Researcher: The target is a polymerase beta nucleotidyltransferase domain-containing protein from the Parcubacteria group.

Target sequence: MIHMTSSEKRIKQQIKAISDMIATRFNPQRIILFGSHAWGSPTSNSDVDLFIIQQSRKTRLERQREIRSSLFPPELAIDLFVYTPKEVERRLAMGDFFVKDIMTKGKVLYARE

Starting nanobody, numbered sequentially along the chain: QVQLVESGGGSVQAGGSLRLSCAASGYTSSISLMGWFRQAPGKEREGVAALNTGDGTTYYADSVKGRFTVSLDNAKNTVYLQMNSLKPEDTALYYCAALRLEYLGGSPYDATYYWGQGTQVTVSA

Here is the predicted structure of the unmutated complex.
Amino acid sequence: MIHMTSSEKRIKQQIKAISDMIATRFNPQRIILFGSHAWGSPTSNSDVDLFIIQQSRKTRLERQREIRSSLFPPELAIDLFVYTPKEVERRLAMGDFFVKDIMTKGKVLYARE
Amino acid sequence: QVQLVESGGGSVQAGGSLRLSCAASGYTSSISLMGWFRQAPGKEREGVAALNTGDGTTYYADSVKGRFTVSLDNAKNTVYLQMNSLKPEDTALYYCAALRLEYLGGSPYDATYYWGQGTQVTVSA
Repeated sequence: MIHMTSSEKRIKQQIKAISDMIATRFNPQRIILFGSHAWGSPTSNSDVDLFIIQQSRKTRLERQREIRSSLFPPELAIDLFVYTPKEVERRLAMGDFFVKDIMTKGKVLYARE
Repeated sequence: QVQLVESGGGSVQAGGSLRLSCAASGYTSSISLMGWFRQAPGKEREGVAALNTGDGTTYYADSVKGRFTVSLDNAKNTVYLQMNSLKPEDTALYYCAALRLEYLGGSPYDATYYWGQGTQVTVSA
């Protein structure tokens, strides 16, 4: 049985709040938590790794800048990857282990129906 | 800014073995994964095997599990692919690949693959 400290509970609440804000403002297809906060042993200094699937005609950099700027002022150190559904499909088709790992082991924080 | 140099390809009969190596140089400090992809004529490039440079986790395509082994020499930034029990279906151009995290303001925001030139592996029946 895993027990969470007060600090761990606060970080998880902050992650949820960030996910809810992104979902409300951008209505993405998915928000996936990956890395140490999803499947590892995070510390208070661990970055929060978010993988967001967002349909858009904008470039990857533009998508990431828009979402990152909406999180100002920053509360947590966030690693933010914003891919379109097509970009994810292409990476999975080529056997990209980075994206495959996220899609199979990541914790889905938000999914559009 | 990442250079990848493969070696070890060649021709072998079915059931044989080959060992590929790939040395990375240049801007290597943010490489998070190194590994191997392959492309047969008329097919799309597919992932074969890879290794997470941070925690050592390995990944294999189902078609090569139990036959291929990926390993890394961190001191030399060199990834290896030991290929045993080779089949004609393994015939392909094998590419070394490195996944480098791209940073803005000290935080990663993208993951970019860098590719070697490829080394041919041919397995005859």

Modeller: All structures and binding outcomes here are predictions, with no affinity measurements behind them.

Researcher: In the binder's CDR3, Ala111 touches target Phe98 and hydrogen-bonds through its backbone to Arg91. Tyr113 meets target Met94 and hydrogen-bonds to Asp96. What would you anticipate from Ala111Tyr with Tyr113Lys?

Modeller: A large decline in predicted binding, with no reliable pose. Tyrosine may crowd alanine's small space, while lysine gives up a flat contact surface. Either could be responsible.

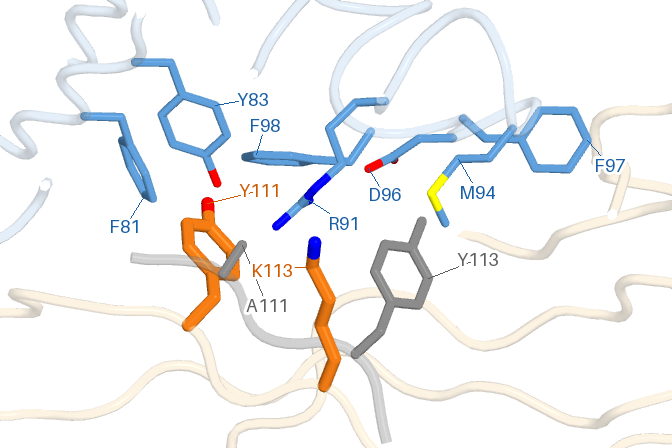
Ala111Tyr and Tyr113Lys overlaid on the baseline pose near target Arg91, Asp96 and Phe98, with old side chains gray, new ones orange and target residues blue. Here and below, any dashes link polar atoms that lie close in one sampled model; the text counts only contacts that most of the models share.

Researcher: Binder Tyr59, in CDR2, lies against target Phe97 and hydrogen-bonds to Asp101. How does Tyr59Glu with Tyr113His stack up against the baseline?

Modeller: Far behind in the prediction, and the placement is uncertain. Glutamate could repel Asp101, and the shorter histidine may not reach Asp96.

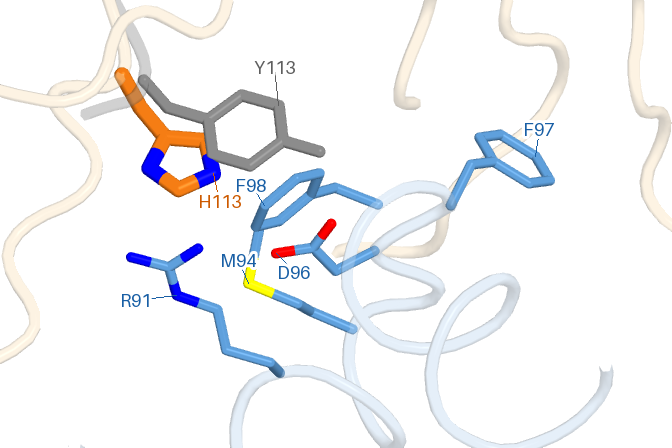
Tyr113His overlaid on the baseline pose near target Met94 and Asp96.

Researcher: In CDR3, binder Leu99 touches target Phe98, while Tyr109 contacts target Leu61 and Gln64, with a backbone hydrogen bond to the latter. Any binding penalty from Leu99Asn with Tyr109Trp?

Modeller: Yes, a heavy predicted penalty, with no dependable pose. Polar asparagine is probably a poor partner for phenylalanine, and tryptophan may be too bulky.

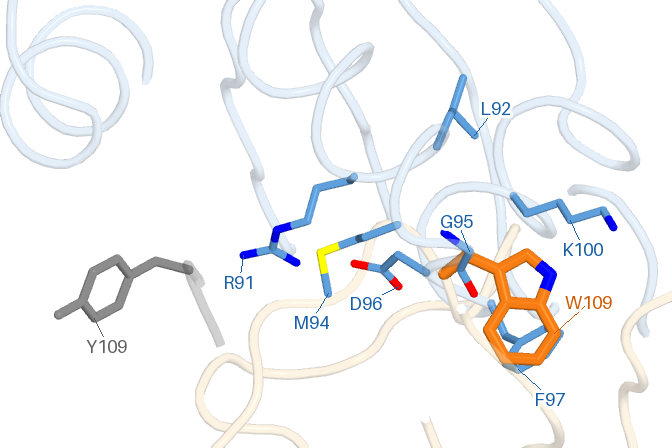
Tyr109Trp overlaid on the baseline pose, with target Arg91, Met94 and Phe97.

Researcher: Binder Ser107, also in CDR3, grazes target Ile78 and Asp79. Does Ser107Ala with Tyr109Asp improve or worsen binding?

Modeller: It is predicted to worsen it greatly, leaving the docking unresolved. Serine has little contact to lose, so I suspect the charge replacing a ring beside target Leu61.

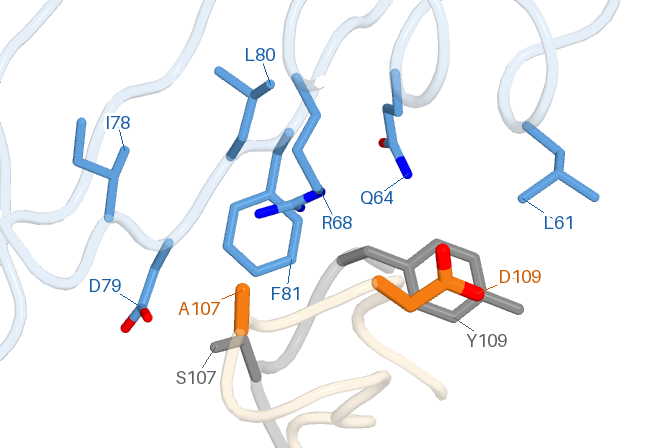
Ser107Ala and Tyr109Asp with target Leu61, Gln64 and Asp79.

Researcher: What would you expect from Tyr109Asp with Tyr113His, changing the tyrosines that meet target Leu61 and Met94?

Modeller: A steep computed decline, without a trustworthy pose. Both hydrophobic contacts may suffer, though neither mutation is tested alone.

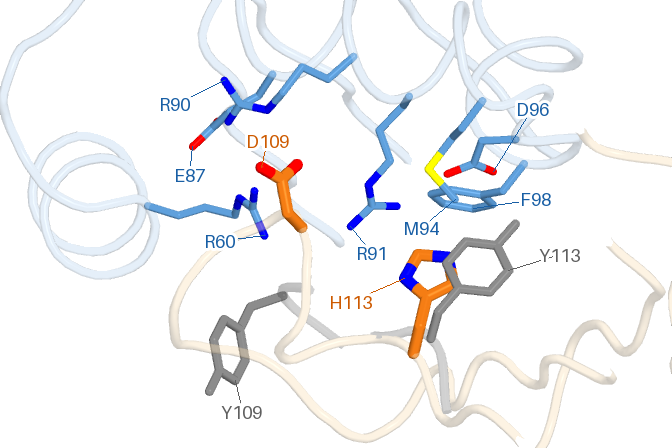
Tyr109Asp and Tyr113His overlaid on the baseline pose, with target Arg60, Met94 and Asp96.

Researcher: Binder Pro108 rests against target Asp79, just before Tyr109 in the loop. How does Pro108Asn with Tyr109Phe compare with the baseline?

Modeller: Behind it in the prediction, though less drastically than the earlier variants, and the pose is doubtful. Keeping an aromatic ring may soften the loss, while asparagine may loosen the loop.

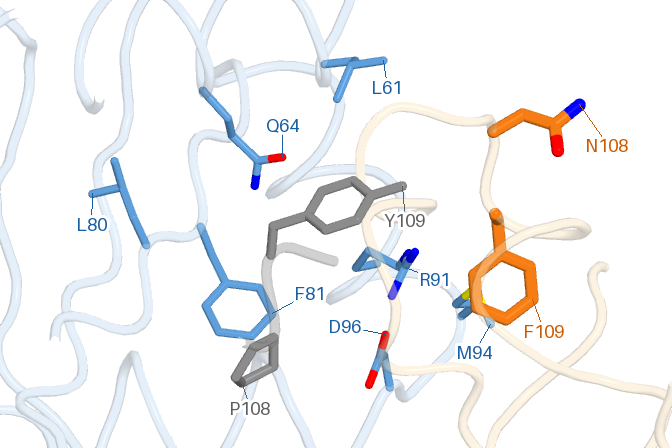
Pro108Asn and Tyr109Phe overlaid on the baseline pose, with target Leu61, Gln64 and Phe81.

Researcher: Is there a cost to Pro108Tyr with Ala111Gly, at the residues touching target Asp79 and Phe98?

Modeller: Yes, a large predicted one, with no settled placement. Tyrosine may not fit proline's space, and glycine removes a methyl group while making the backbone more flexible.

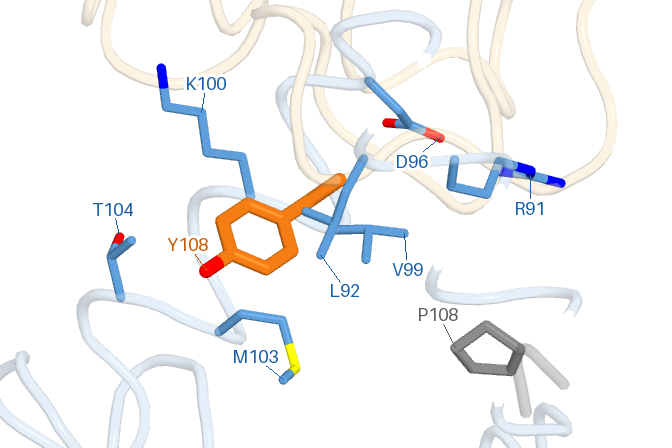
Pro108Tyr overlaid on the baseline pose, with target Arg91, Asp96 and Lys100.

Researcher: Does Tyr59Lys with Ala111Gly help or hurt, given that the old residues touch target Phe97, Asp101 and Phe98?

Modeller: It hurts badly in the model, which finds no convincing pose. Lysine could in principle pair with Asp101, but that may not repay the packing lost against the phenylalanines.

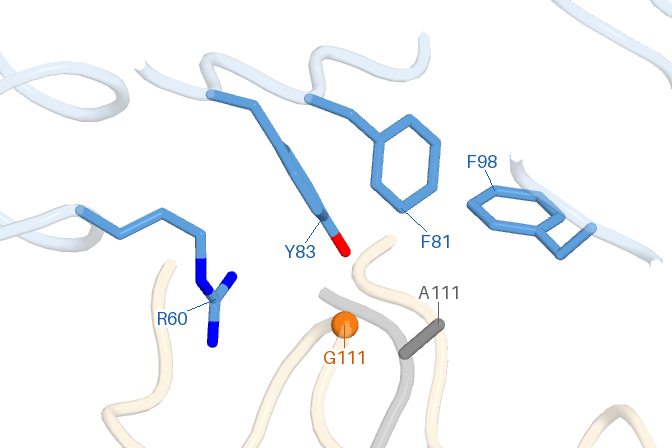
Ala111Gly with target Phe81, Tyr83 and Phe98.

Researcher: Binder Asp110, in CDR3, forms a salt bridge with target Arg60 and a hydrogen bond to Tyr83. What do you anticipate from Asp110Glu with Tyr109Thr, which replaces the ring beside target Leu61?

Modeller: A sharp predicted decline, with the pose uncertain. Glutamate keeps the charge, but its extra length may misalign those bonds. Threonine also offers Leu61 much less surface.

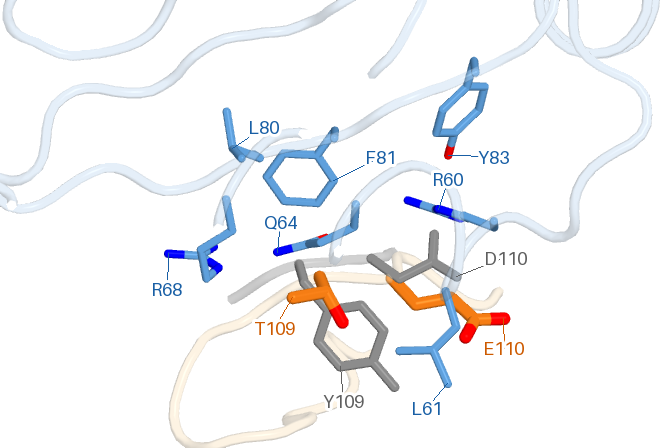
Tyr109Thr and Asp110Glu with target Arg60, Leu61 and Tyr83.

Researcher: Binder Tyr103 and Leu104, in CDR3, have no lasting target contact. Where does Tyr103Arg with Leu104Tyr stand against the baseline?

Modeller: Ahead of it in predicted binding, so both mutations enter the baseline. Tyr104 now lies against target Leu61 and Arg65, while Arg103 makes no stable contact. A ring suits both leucine and arginine's long side chain, making Tyr104 the likelier contributor, though it isn't isolated.

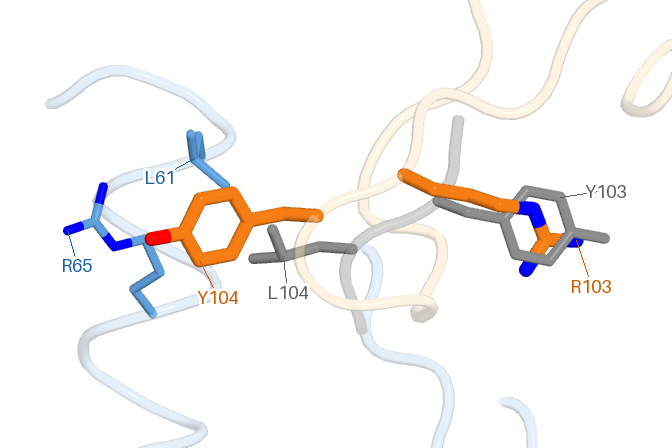
Tyr103Arg and Leu104Tyr with target Leu61 and Arg65.

Researcher: Binder Ser107 now brushes target Arg68, and Tyr113 still bonds to target Asp96. Any penalty from Ser107Glu with Tyr113Glu?

Modeller: Yes, a severe predicted penalty, with no reliable docking. Glutamate might suit Arg68, but at 113 it removes the ring and puts like charges together.

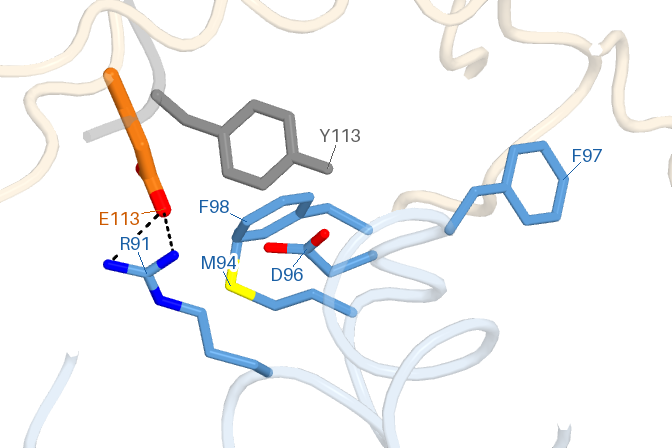
Tyr113Glu with target Met94 and Asp96.

Researcher: Binder Tyr59 still meets target Phe97 and Asp101. Ala111 touches target Phe98, its backbone now bonding to both Tyr83 and Arg91. Does Tyr59Phe with Ala111Gly improve or worsen binding?

Modeller: The prediction is much worse, and the pose unreliable. Phenylalanine lacks the hydroxyl for Asp101, but every variant with Gly111 fares poorly, so the hydroxyl's importance remains unclear.

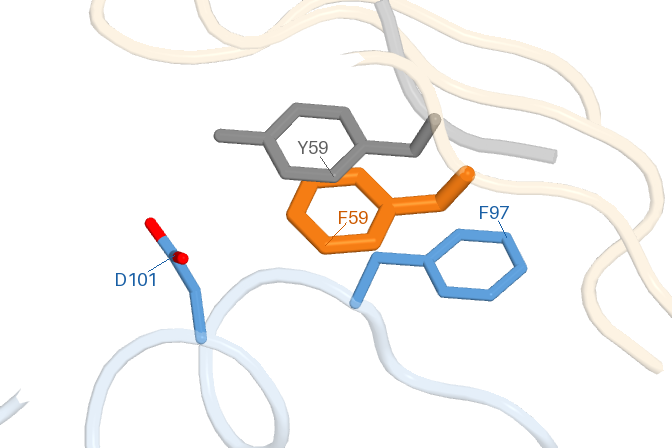
Tyr59Phe with target Phe97 and Asp101.

Researcher: What would you expect from Tyr59Asp with Leu99Tyr, at the residues facing target Phe97, Asp101 and Phe98?

Modeller: A large drop in predicted binding, without a credible pose. Aspartate loses the ring and may repel Asp101, while tyrosine may overfill leucine's space.

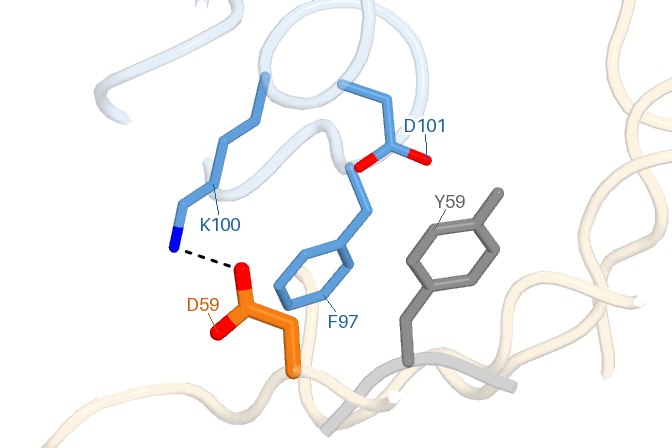
Tyr59Asp with target Phe97, Lys100 and Asp101.

Researcher: Binder Thr28, in CDR1, has no persistent target contact, and Leu101, in CDR3, touches target Phe81. How does Thr28Ile with Leu101Phe compare with the baseline?

Modeller: It comes out ahead in the prediction, and both mutations carry forward. Phe101 reaches target Phe98 as well as Phe81, and binder Pro108 gains a backbone hydrogen bond to target Gln64. Ile28 stays out of contact, so better filling of the aromatic patch is the plausible explanation.

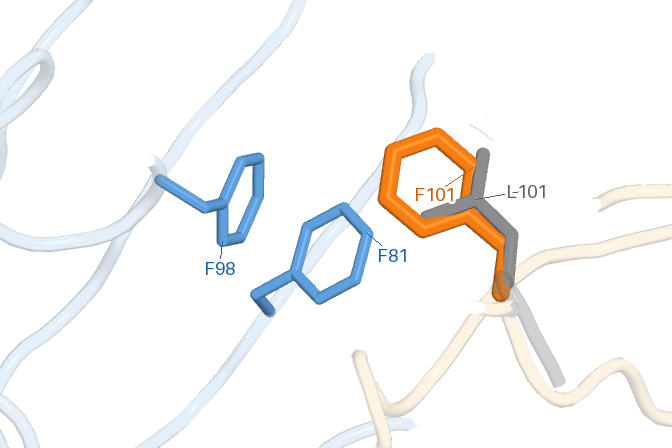
Leu101Phe with target Phe81 and Phe98.

Researcher: Binder Ser32, in CDR1, has no regular target contact. Pro108 now touches target Asp79 and Phe81, besides bonding to Gln64. Any penalty from Ser32Arg with Pro108Ile?

Modeller: None; it's a predicted bonus, and both join the baseline. Ile108 keeps proline's contacts, and Arg32 makes no steady ones. Elsewhere, binder Leu33 meets target Phe97, and Ser107 hydrogen-bonds to target Arg68. The loops may settle more favorably, but the mutated residues' own contacts don't explain the gain.

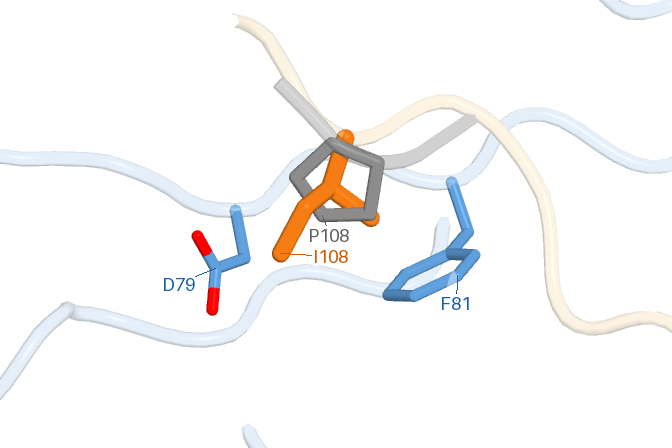
Pro108Ile with target Asp79 and Phe81.

Researcher: Binder Tyr104 covers target Leu61 and Arg65, while Asp110 bonds to target Arg60 and Tyr83. Is Tyr104Ala with Asp110Gln better or worse?

Modeller: Far worse, by prediction. Ala104 only grazes Leu61. Gln110 loses the salt bridge and hydrogen bond, merely brushing target Leu61, Gln64 and Phe81. The binder's Leu33 and Ser107 also lose their holds on Phe97 and Arg68. Binder Tyr109 gains a backbone bond to Gln64 and Ala111 touches Phe81, but these apparently cannot replace the ring and the charge.

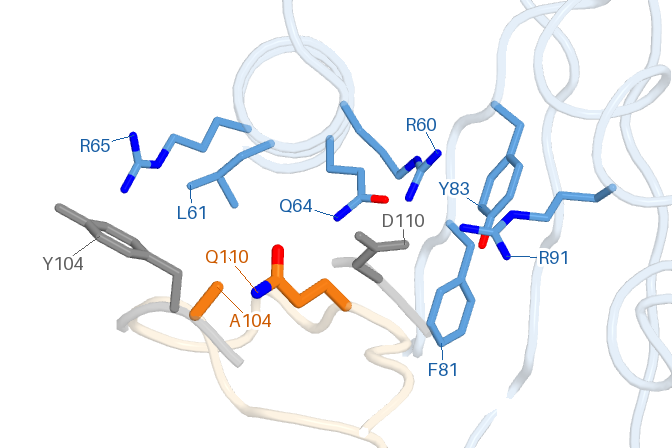
Tyr104Ala and Asp110Gln with target Arg60, Leu61, Arg65 and Tyr83.

Researcher: Binder Phe101 contacts target Phe81 and Phe98, and Ser107 hydrogen-bonds to target Arg68. What do you anticipate from Phe101Arg with Ser107Ala?

Modeller: A large predicted decline, with no dependable pose. Arginine brings charge into a hydrophobic patch, and alanine lacks serine's hydroxyl, so both may contribute.

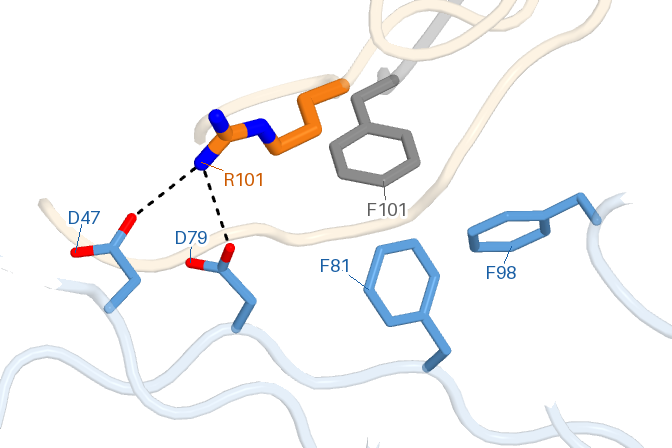
Phe101Arg with target Asp79, Phe81 and Phe98.

Researcher: Which design is best overall?

Modeller: The one carrying Thr28Ile, Ser32Arg, Leu101Phe, Tyr103Arg, Leu104Tyr and Pro108Ile. It is predicted to bind far better than the start, with a confidently modelled interface.

Its sequence: QVQLVESGGGSVQAGGSLRLSCAASGYISSIRLMGWFRQAPGKEREGVAALNTGDGTTYYADSVKGRFTVSLDNAKNTVYLQMNSLKPEDTALYYCAALRFERYGGSIYDATYYWGQGTQVTVSA

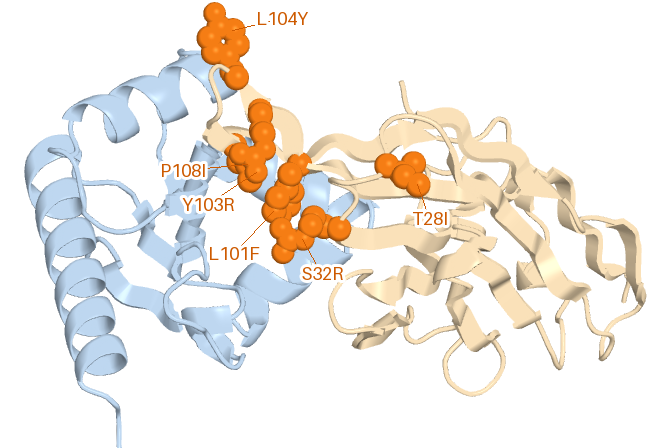
The final complex, with the target pale blue, the binder pale orange and side chains that differ from the start as orange spheres.

Researcher: What does this target want from a binder?

Modeller: The predictions favor hydrophobic cover for target Phe81, Phe97 and Phe98, supplied by binder Leu33, Ala50, Leu99, Phe101, Ile108 and the small Ala111. They favor tyrosines at binder 104 and 109 against the helix bearing target Leu61, and at 59 and 113, where a ring can pack while its hydroxyl bonds to target Asp101 or Asp96.

Binder Asp110 supplies a short acidic partner for target Arg60 and Tyr83, and Ser107 a small polar one for Arg68. The framework holds target Met94 through Phe37, Trp115 and the Gly47 backbone, though those positions go untested.

Since every mutation comes paired, individual effects remain inferences. The predictions argue against charges in place of the contacting aromatic rings, glycine or bulk at 111, and lengthening or neutralizing Asp110. They favor keeping that core and extending hydrophobic contact around it.